# A nanobody against a Sneathia ribosomal subunit interface protein

The target was the ribosomal subunit interface protein from Sneathia, possibly a single domain of it.

Target sequence: MNVIVSGQHLKLTDALREYAIMKCKKVLKYCNNITEVKVMLSVEKTKSEGAVHHASATIYVAGKTINVECKDKSLYSAIDAMLDIMVRQVTKYKEIKNKK

Starting nanobody, numbered sequentially along the chain: QVQLQESGGGLVQAGGSLRLSCAASGNTSGIEMMGWYRQAPGKERELVAGILDNGNTAYADSVKGRFTISRDNAKNTVYLQMNSLKPEDTAVYYCAVQAATDDDGLTLEDYWGQGTQVTVSS

A model of the two together, with the target as the first chain:
Amino acid sequence: MNVIVSGQHLKLTDALREYAIMKCKKVLKYCNNITEVKVMLSVEKTKSEGAVHHASATIYVAGKTINVECKDKSLYSAIDAMLDIMVRQVTKYKEIKNKK
Amino acid sequence: QVQLQESGGGLVQAGGSLRLSCAASGNTSGIEMMGWYRQAPGKERELVAGILDNGNTAYADSVKGRFTISRDNAKNTVYLQMNSLKPEDTAVYYCAVQAATDDDGLTLEDYWGQGTQVTVSS
Repeated sequence: MNVIVSGQHLKLTDALREYAIMKCKKVLKYCNNITEVKVMLSVEKTKSEGAVHHASATIYVAGKTINVECKDKSLYSAIDAMLDIMVRQVTKYKEIKNKK
Repeated sequence: QVQLQESGGGLVQAGGSLRLSCAASGNTSGIEMMGWYRQAPGKERELVAGILDNGNTAYADSVKGRFTISRDNAKNTVYLQMNSLKPEDTAVYYCAVQAATDDDGLTLEDYWGQGTQVTVSS
């Protein structure tokens, strides 16, 4: 499984990239036929909330894709929340496949 | 700027234990993550364990259940308790701190310790 991490409107540092990679690799415990995860990290300054930290992922599994996104007060918190959503979505995907 | 002081490495037999510590000083108000990374010869550096400012922890699967990260927020110090050490844990261990360097949190910077050698003999 490949994990590709990209940044938009932010400097993607080595520590941040490795954190995202390690977190995303945990999704394999829940679905071992995932081939690739593409992560996009970004920060957006808003009028009402200040800086909004965004994490999104595209999970490639068996020729299909699962898309996840979340926002939080920091990039690290956004990555953690993204992983929780990823786990729920791949678990739901597996449950649907097992009922067929 | 953040300065890091690491200690605790060394030589230990398999099955043994070591405790690493890393103290952060300087402008520590923007710290969002503290952690331990390691690099073995010929391999890429990898995250071993991290702790966020909200207390959430992260562990590599290869060390989960054997290593424990903790933080003393008053001292801005992170600890890595390494138990049941294996020869494959042999590496240079780096403390890392990631901190926001602007008021809006738009810019994150890495700060790295000098590294400490951990060698686990069989």

All structures and binding outcomes described here were computed, not measured.

## CDR3 and CDR2

Round 1 made Gly105Ser/Leu106Ala in the binder's CDR3. Gly105 had grazed the target's His53, and Leu106 had packed on its strand residues Val43 and Ala51. The pair was predicted to be tolerated, and the starting design remained the reference. Ala106 kept Val43 but lost Ala51, and binder Trp112 lost target Ala15. Leucine's full bulk seemed dispensable.

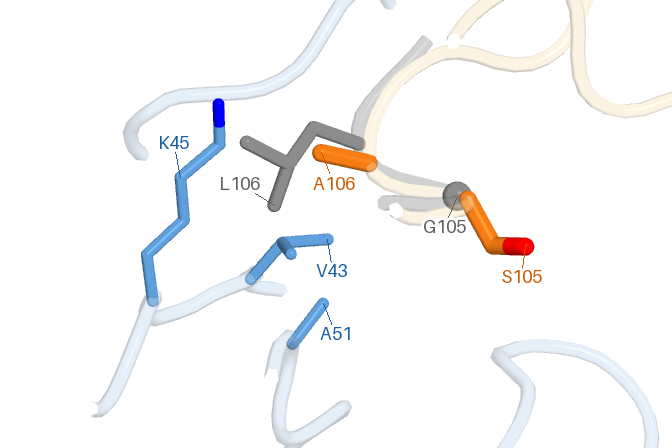
Gly105Ser/Leu106Ala near target Val43, Lys45 and Ala51, with old side chains gray, new ones orange and target residues blue. Only one of the repeated predictions is pictured each time, with dashes for its possible hydrogen bonds; some don't hold up in repeat predictions, and the text doesn't count them.

Round 2 tried Asp110Asn. The aspartate had hydrogen-bonded to target Thr13 and to the backbone of Asp14 and Ala15, where a helix begins. The change was predicted to be severely damaging, leaving no reliable binding pose. A carboxylate suits the exposed backbone NH groups and partial positive charge at the start of a helix, and a neutral amide probably could not substitute.

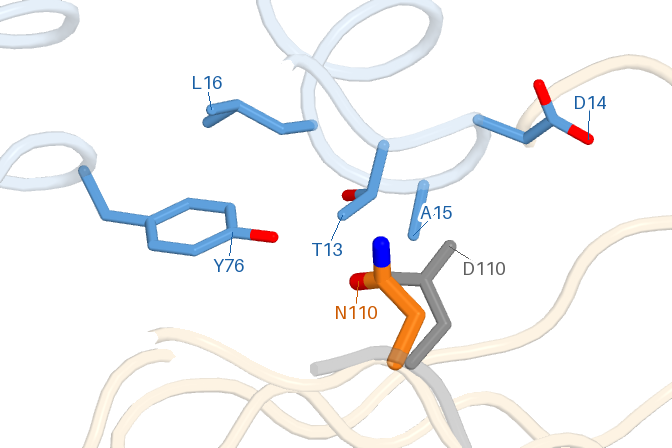
Asp110Asn, overlaid on the reference pose, beside target Thr13, Asp14 and Ala15.

In round 3, Ala58Ser altered a CDR2 residue that had rested on target Tyr19. Predicted to be advantageous, it became the reference. Ser58 packed instead against target Lys23 and hydrogen-bonded to it, suggesting that a hydroxyl supplied a polar partner while adding little bulk.

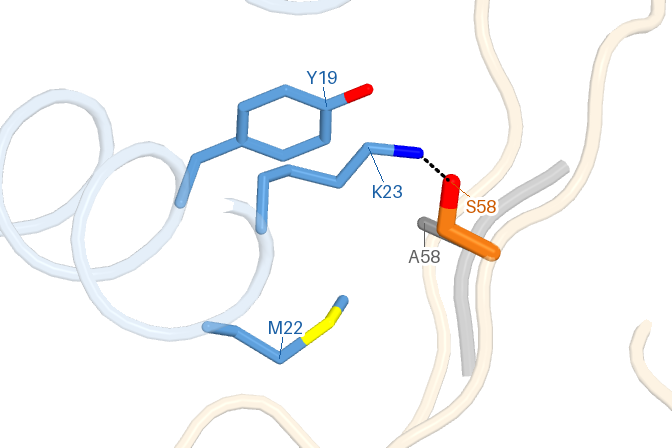
Ala58Ser with target Tyr19, Met22 and Lys23.

Round 4 introduced Gln98Met/Leu108Met in CDR3. Gln98 had hydrogen-bonded to target Thr13 and Tyr76 and packed on Ala15 and Tyr76, while Leu108 had only brushed Thr13, Leu16, Leu75 and Tyr76. The prediction was that the pair was damaging. Met98 kept the packing without the hydrogen bonds, Met108 remained peripheral, and binder Asp110 lost its bond to the target's Asp14 backbone. That disturbance may have mattered, but neither change was isolated.

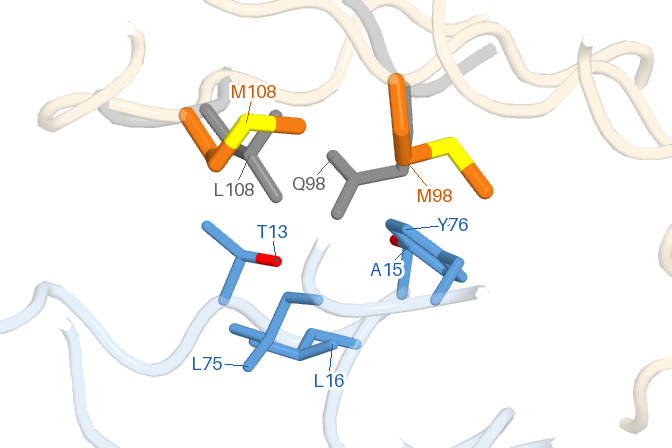
Gln98Met/Leu108Met among target Thr13, Ala15, Leu16, Leu75 and Tyr76.

Round 5 combined Ser58Met/Asp110Asn, replacing the binder's partners for target Lys23 and for the helix start. This was predicted to be severely damaging, and no dependable pose emerged. Asp110Asn had done as much alone, so the methionine's effect could not be judged.

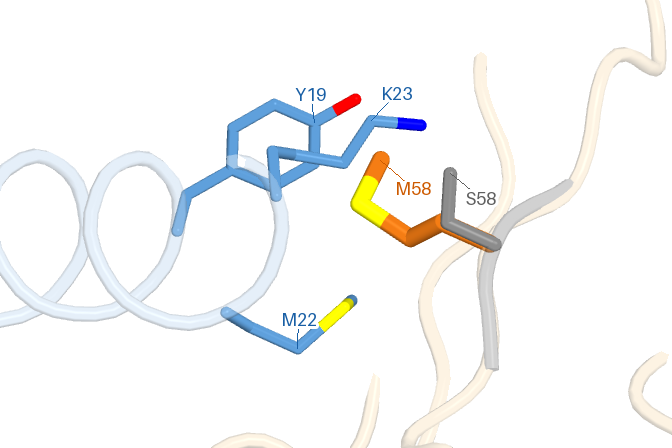
Ser58Met, overlaid on the reference pose, near target Tyr19, Met22 and Lys23.

## CDR1 and the helical face

Round 6 brought Ser29Phe/Glu32Gln to CDR1. Ser29 had made no lasting target contact, and Glu32 had lightly touched target Ser74 and Tyr76. Together the changes were predicted to be advantageous, and both entered the reference. Phe29 still had no steady partner and Gln32 touched the same residues as lightly, so the contacts did not explain the gain.

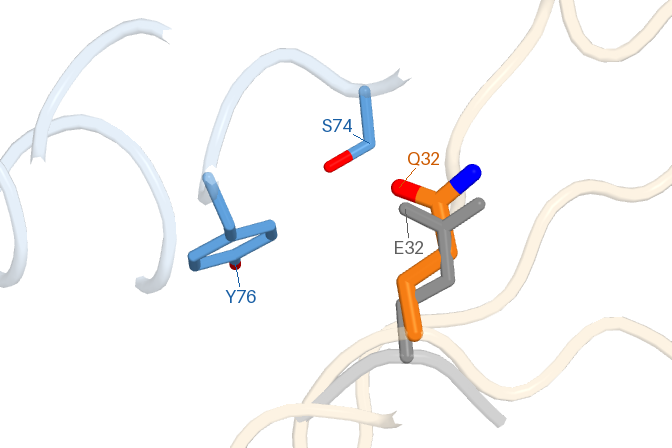
Glu32Gln beside target Ser74 and Tyr76.

Tyr59Leu, in round 7, changed a CDR2 residue that had hydrogen-bonded to target Lys26 through its own backbone. It was predicted to be tolerated but was not kept. Leu59 retained the bond, although binder Leu106 lost target Ala51. A main-chain interaction presumably had little need of the aromatic ring.

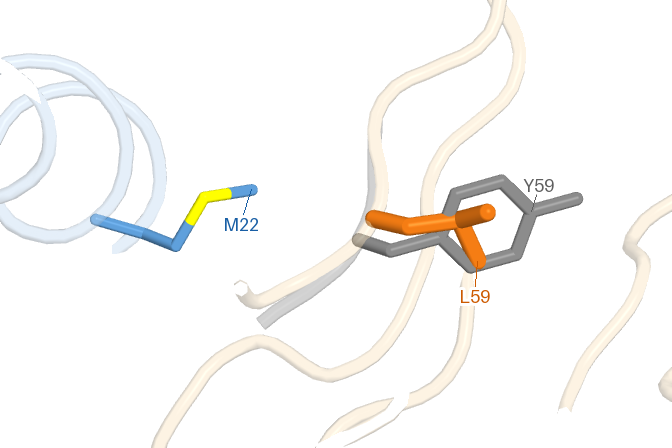
Tyr59Leu near target Met22.

Round 8 tested Met33Ile/Gln98Thr. Met33 had packed on the target's Tyr19 and Tyr76, and Gln98 had bonded to Thr13 and Tyr76. The combination was predicted to be damaging. Ile33 still met both tyrosines, but Thr98 reached only Tyr76. Elsewhere, binder Tyr37 lost its bond to the target's Ala15 backbone, and packing on target Lys23 and Ala51 lapsed. Either branched side chain may have shifted the fit.

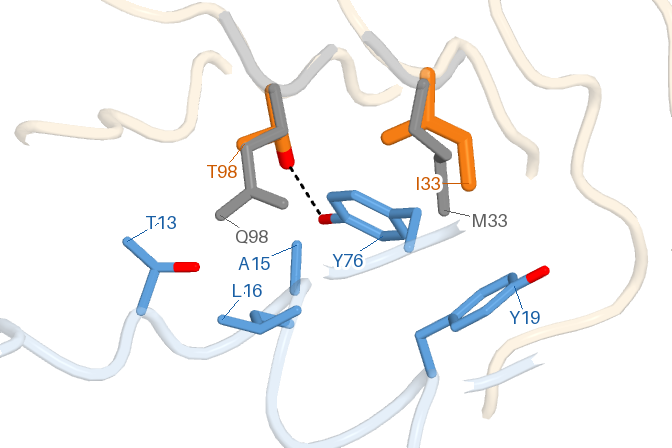
Met33Ile/Gln98Thr with target Thr13, Ala15, Leu16, Tyr19 and Tyr76.

Round 9 made Tyr59Glu/Leu106Ser, at the backbone link to target Lys26 and the packing on target Val43 and Ala51. The pair was predicted to be advantageous and was carried forward. Glu59 kept the backbone bond, Ser106 kept Val43, and binder Asp104 took over the contact with Ala51. Added negative charge near the lysine-rich helix or a better-seated CDR3 could have helped, but credit could not be divided.

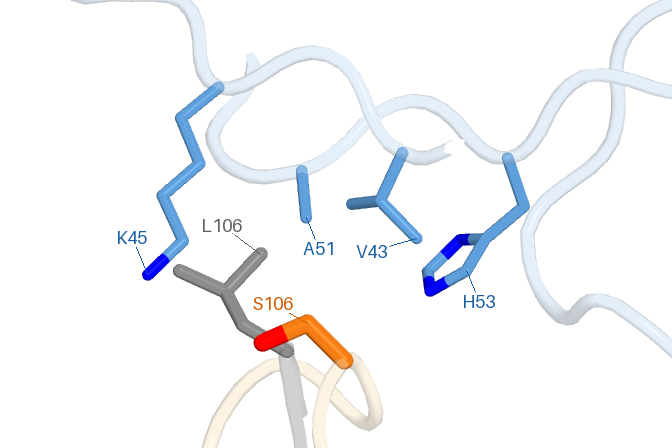
Leu106Ser against target Val43, Lys45, Ala51 and His53.

## CDR2 and its polar neighbours

In round 10, Asn56Ile/Ser58Met replaced an asparagine that had skimmed target Asp80 and the serine bonded to target Lys23. The predicted effect was severely damaging, with no trustworthy pose. Both changes put larger hydrophobic groups beside charged residues, and either could have been responsible.

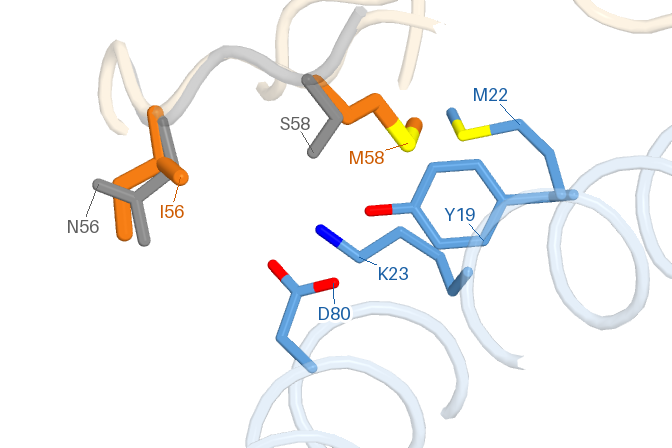
Asn56Ile/Ser58Met, overlaid on the reference pose, with target Tyr19, Met22, Lys23 and Asp80.

Round 11 changed that Lys23-bonded serine alone, as Ser58Leu. This too was predicted to be severely damaging. Leu58 spread across target Tyr19, Met22, Lys23 and Lys26 but made no hydrogen bond. Since alanine had been workable and serine better, the likely fault was bulk that crowded the helix, however much surface it touched.

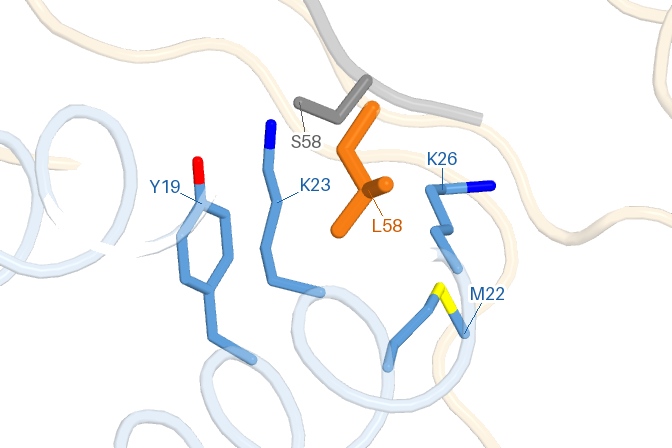
Ser58Leu against target Tyr19, Met22, Lys23 and Lys26.

Round 12 paired Asn56Asp/Asp104Ile. Asn56 had lain at the edge of target Asp80, while Asp104 had formed a salt bridge with target Lys45, packed on Ala51 and bonded through its backbone to His53. The changes were predicted to be damaging. Asp56 set like charges together, Ile104 traded the salt bridge for packing on Lys45, and binder Gly105 lost its backbone bond to His53. Both electrostatic changes plausibly contributed.

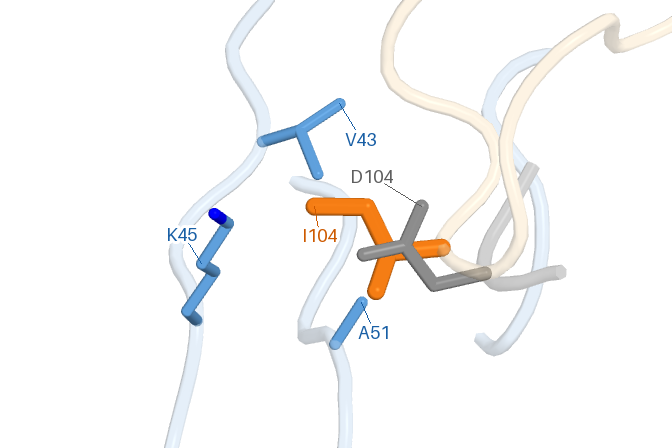
Asp104Ile beside target Val43, Lys45 and Ala51.

## Around the target's Tyr19 and Tyr76

Round 13 tried Met33Phe, where the methionine had packed on both target tyrosines. It was predicted to be damaging. Phe33 touched the same pair, but binder Ser58 no longer packed on target Lys23. A rigid ring probably fitted less easily than a flexible chain.

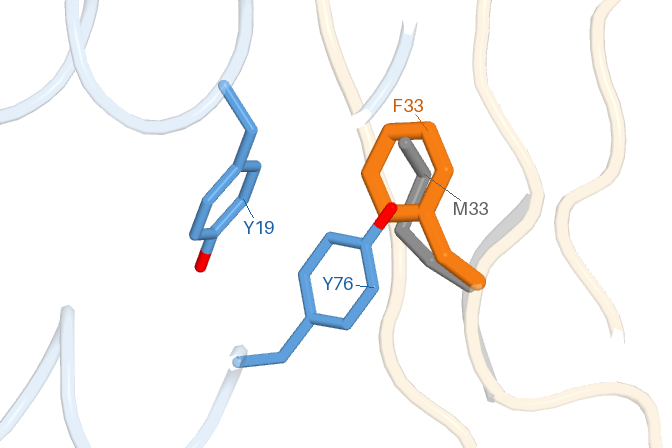
Met33Phe with target Tyr19 and Tyr76.

Met33Ile/Gln98Glu followed in round 14. Met33 had lain against the tyrosines, and Gln98 by now bonded to target Thr13, Tyr76 and the Leu16 backbone, packing on Ala15, Leu16 and Tyr76. The pair was predicted to be damaging. Ile33 kept both tyrosines, and Glu98 kept the Thr13 and Tyr76 bonds but lost Leu16. Binder Tyr37 again lost its bond to target Ala15, as in round 8, which cast suspicion on the shared isoleucine without proving its role.

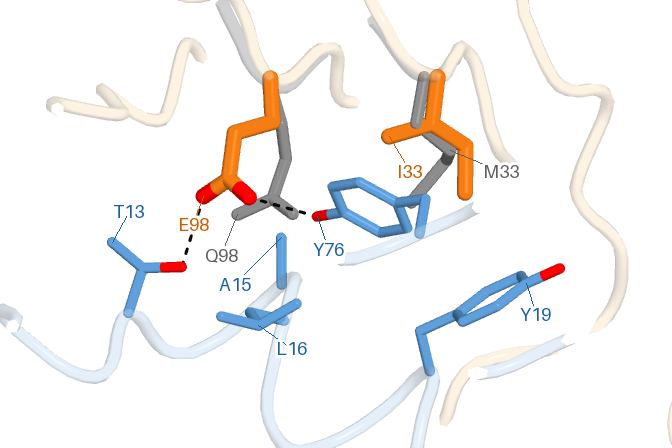
Met33Ile/Gln98Glu among target Thr13, Ala15, Leu16, Tyr19 and Tyr76.

Round 15, Gln98Gly, removed the side chain that had engaged target Thr13, Ala15, Leu16 and Tyr76. The change was predicted to be advantageous and joined the reference. Gly98 scarcely reached Tyr76, but binder Leu52 gained target Ser77 and binder Trp112 gained target Asp14. Binder Asp110 lost its Thr13 bond and sat near Asp14's like charge, yet kept its backbone bonds. The freed space or added flexibility may have let the surfaces settle together. Glutamine's hydrogen bonds were apparently expendable, so their loss alone was unlikely to explain the earlier results here.

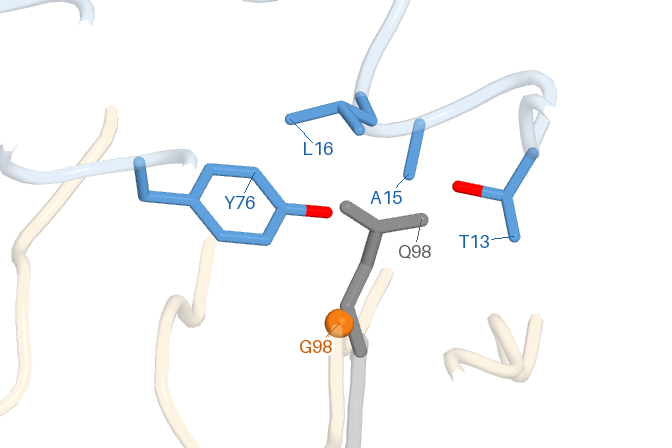
Gln98Gly with target Thr13, Ala15, Leu16 and Tyr76.

In round 16, Leu52Phe enlarged a CDR2 residue that had packed on target Tyr19, Tyr76 and Ser77. Predictions marked it as severely damaging. Phe52 kept the tyrosines and exchanged Ser77 for Asp80. Binder Ser58 gained target Tyr19 while binder Met33 lost it, and binder Arg45 lost a salt bridge to target Asp14. The ring seemed to wedge the partners into a different fit.

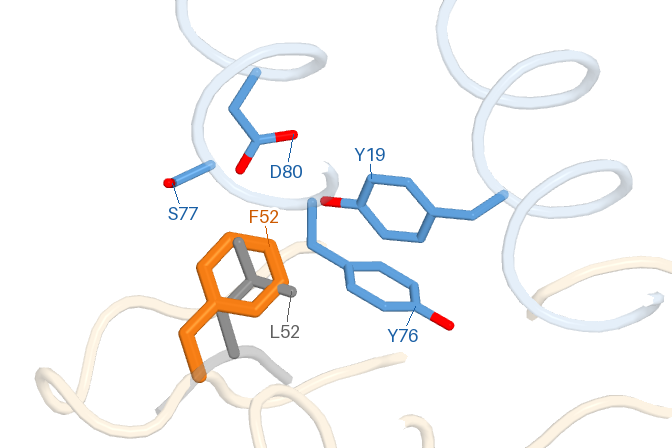
Leu52Phe among target Tyr19, Tyr76, Ser77 and Asp80.

## CDR3 at the helix start and the strands

Round 17 made Ser106Tyr/Asp110Tyr. Ser106 had packed on target Val43, and Asp110 had bonded to the backbone of target Asp14 and Ala15. The pair was predicted to be severely damaging and gave no credible pose. Losing the carboxylate was probably enough, given round 2, though Tyr106 was never tested alone.

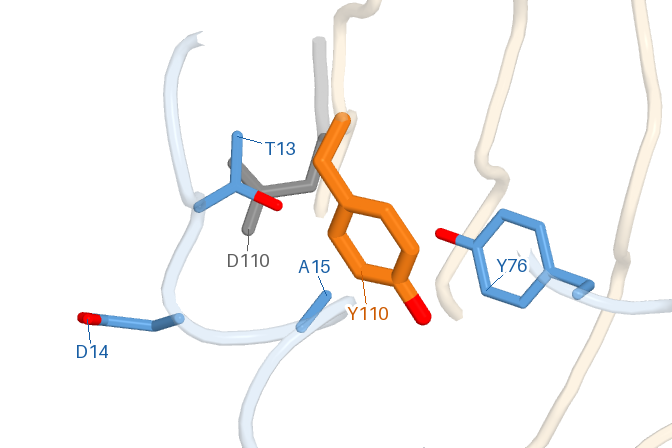
Asp110Tyr beside target Thr13, Asp14, Ala15 and Tyr76.

Round 18 tested Gly105Asp, at a residue whose backbone had bonded to target His53. It was predicted to be tolerated, and the reference stood. Asp105 preserved that bond, while binder Asp104 lost its packing on target Ala51. As at position 59, a main-chain contact appeared to leave some freedom in the side chain.

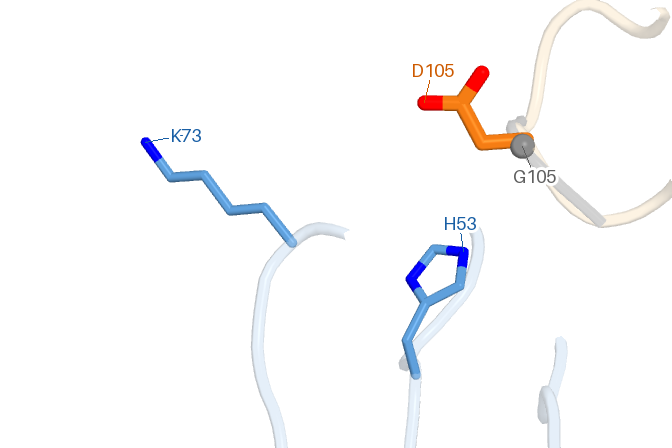
Gly105Asp near target His53 and Lys73.

## The resulting interface

The best design was the reference from round 15, carrying Ser29Phe/Glu32Gln/Ala58Ser/Tyr59Glu/Gln98Gly/Leu106Ser. It was predicted to be far better than the start, with a confidently modelled interface.

Its sequence: QVQLQESGGGLVQAGGSLRLSCAASGNTFGIQMMGWYRQAPGKERELVAGILDNGNTSEADSVKGRFTISRDNAKNTVYLQMNSLKPEDTAVYYCAVGAATDDDGSTLEDYWGQGTQVTVSS

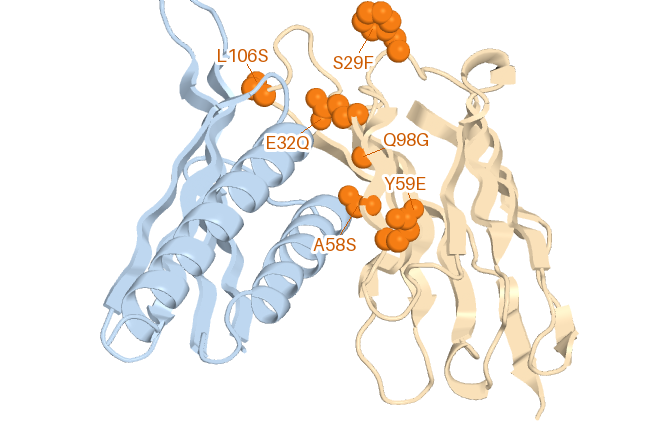
The whole complex, with the target pale blue, the binder pale orange and side chains that differ from the start as orange spheres.

The predictions favored aspartate at binder position 110, bonded to the backbone at the start of the target's Asp14 helix. On the target's Tyr19 and Tyr76 they favored nonaromatic hydrophobic side chains, Met33 and Leu52, with glycine leaving room at 98. Position 58 called for a small residue, preferably serine to pair with target Lys23.

The modelled framework also carried the interface, although it was never varied. Binder Tyr37, Leu47 and Trp112 lay along the same helix, Arg45 paired with target Asp14 and Glu18, and Asp61 paired with target Lys26 and Lys29. In CDR3, Asp104 supplied an acidic partner for target Lys45, and a small residue sufficed at 106. Positions 59 and 105 bound through their backbones and accepted varied side chains. Glu59/Ser106 and Phe29/Gln32 were favored only as pairs.

The predictions argued against replacing Asp110, placing phenylalanine at 33 or 52, or putting a large hydrophobic residue at 58. Less certainly, they disfavored isoleucine at 33, an acid facing target Asp80 and loss of the salt bridge to target Lys45. Across this surface, they favored side chains sized to the available space over those that simply touched more of the target.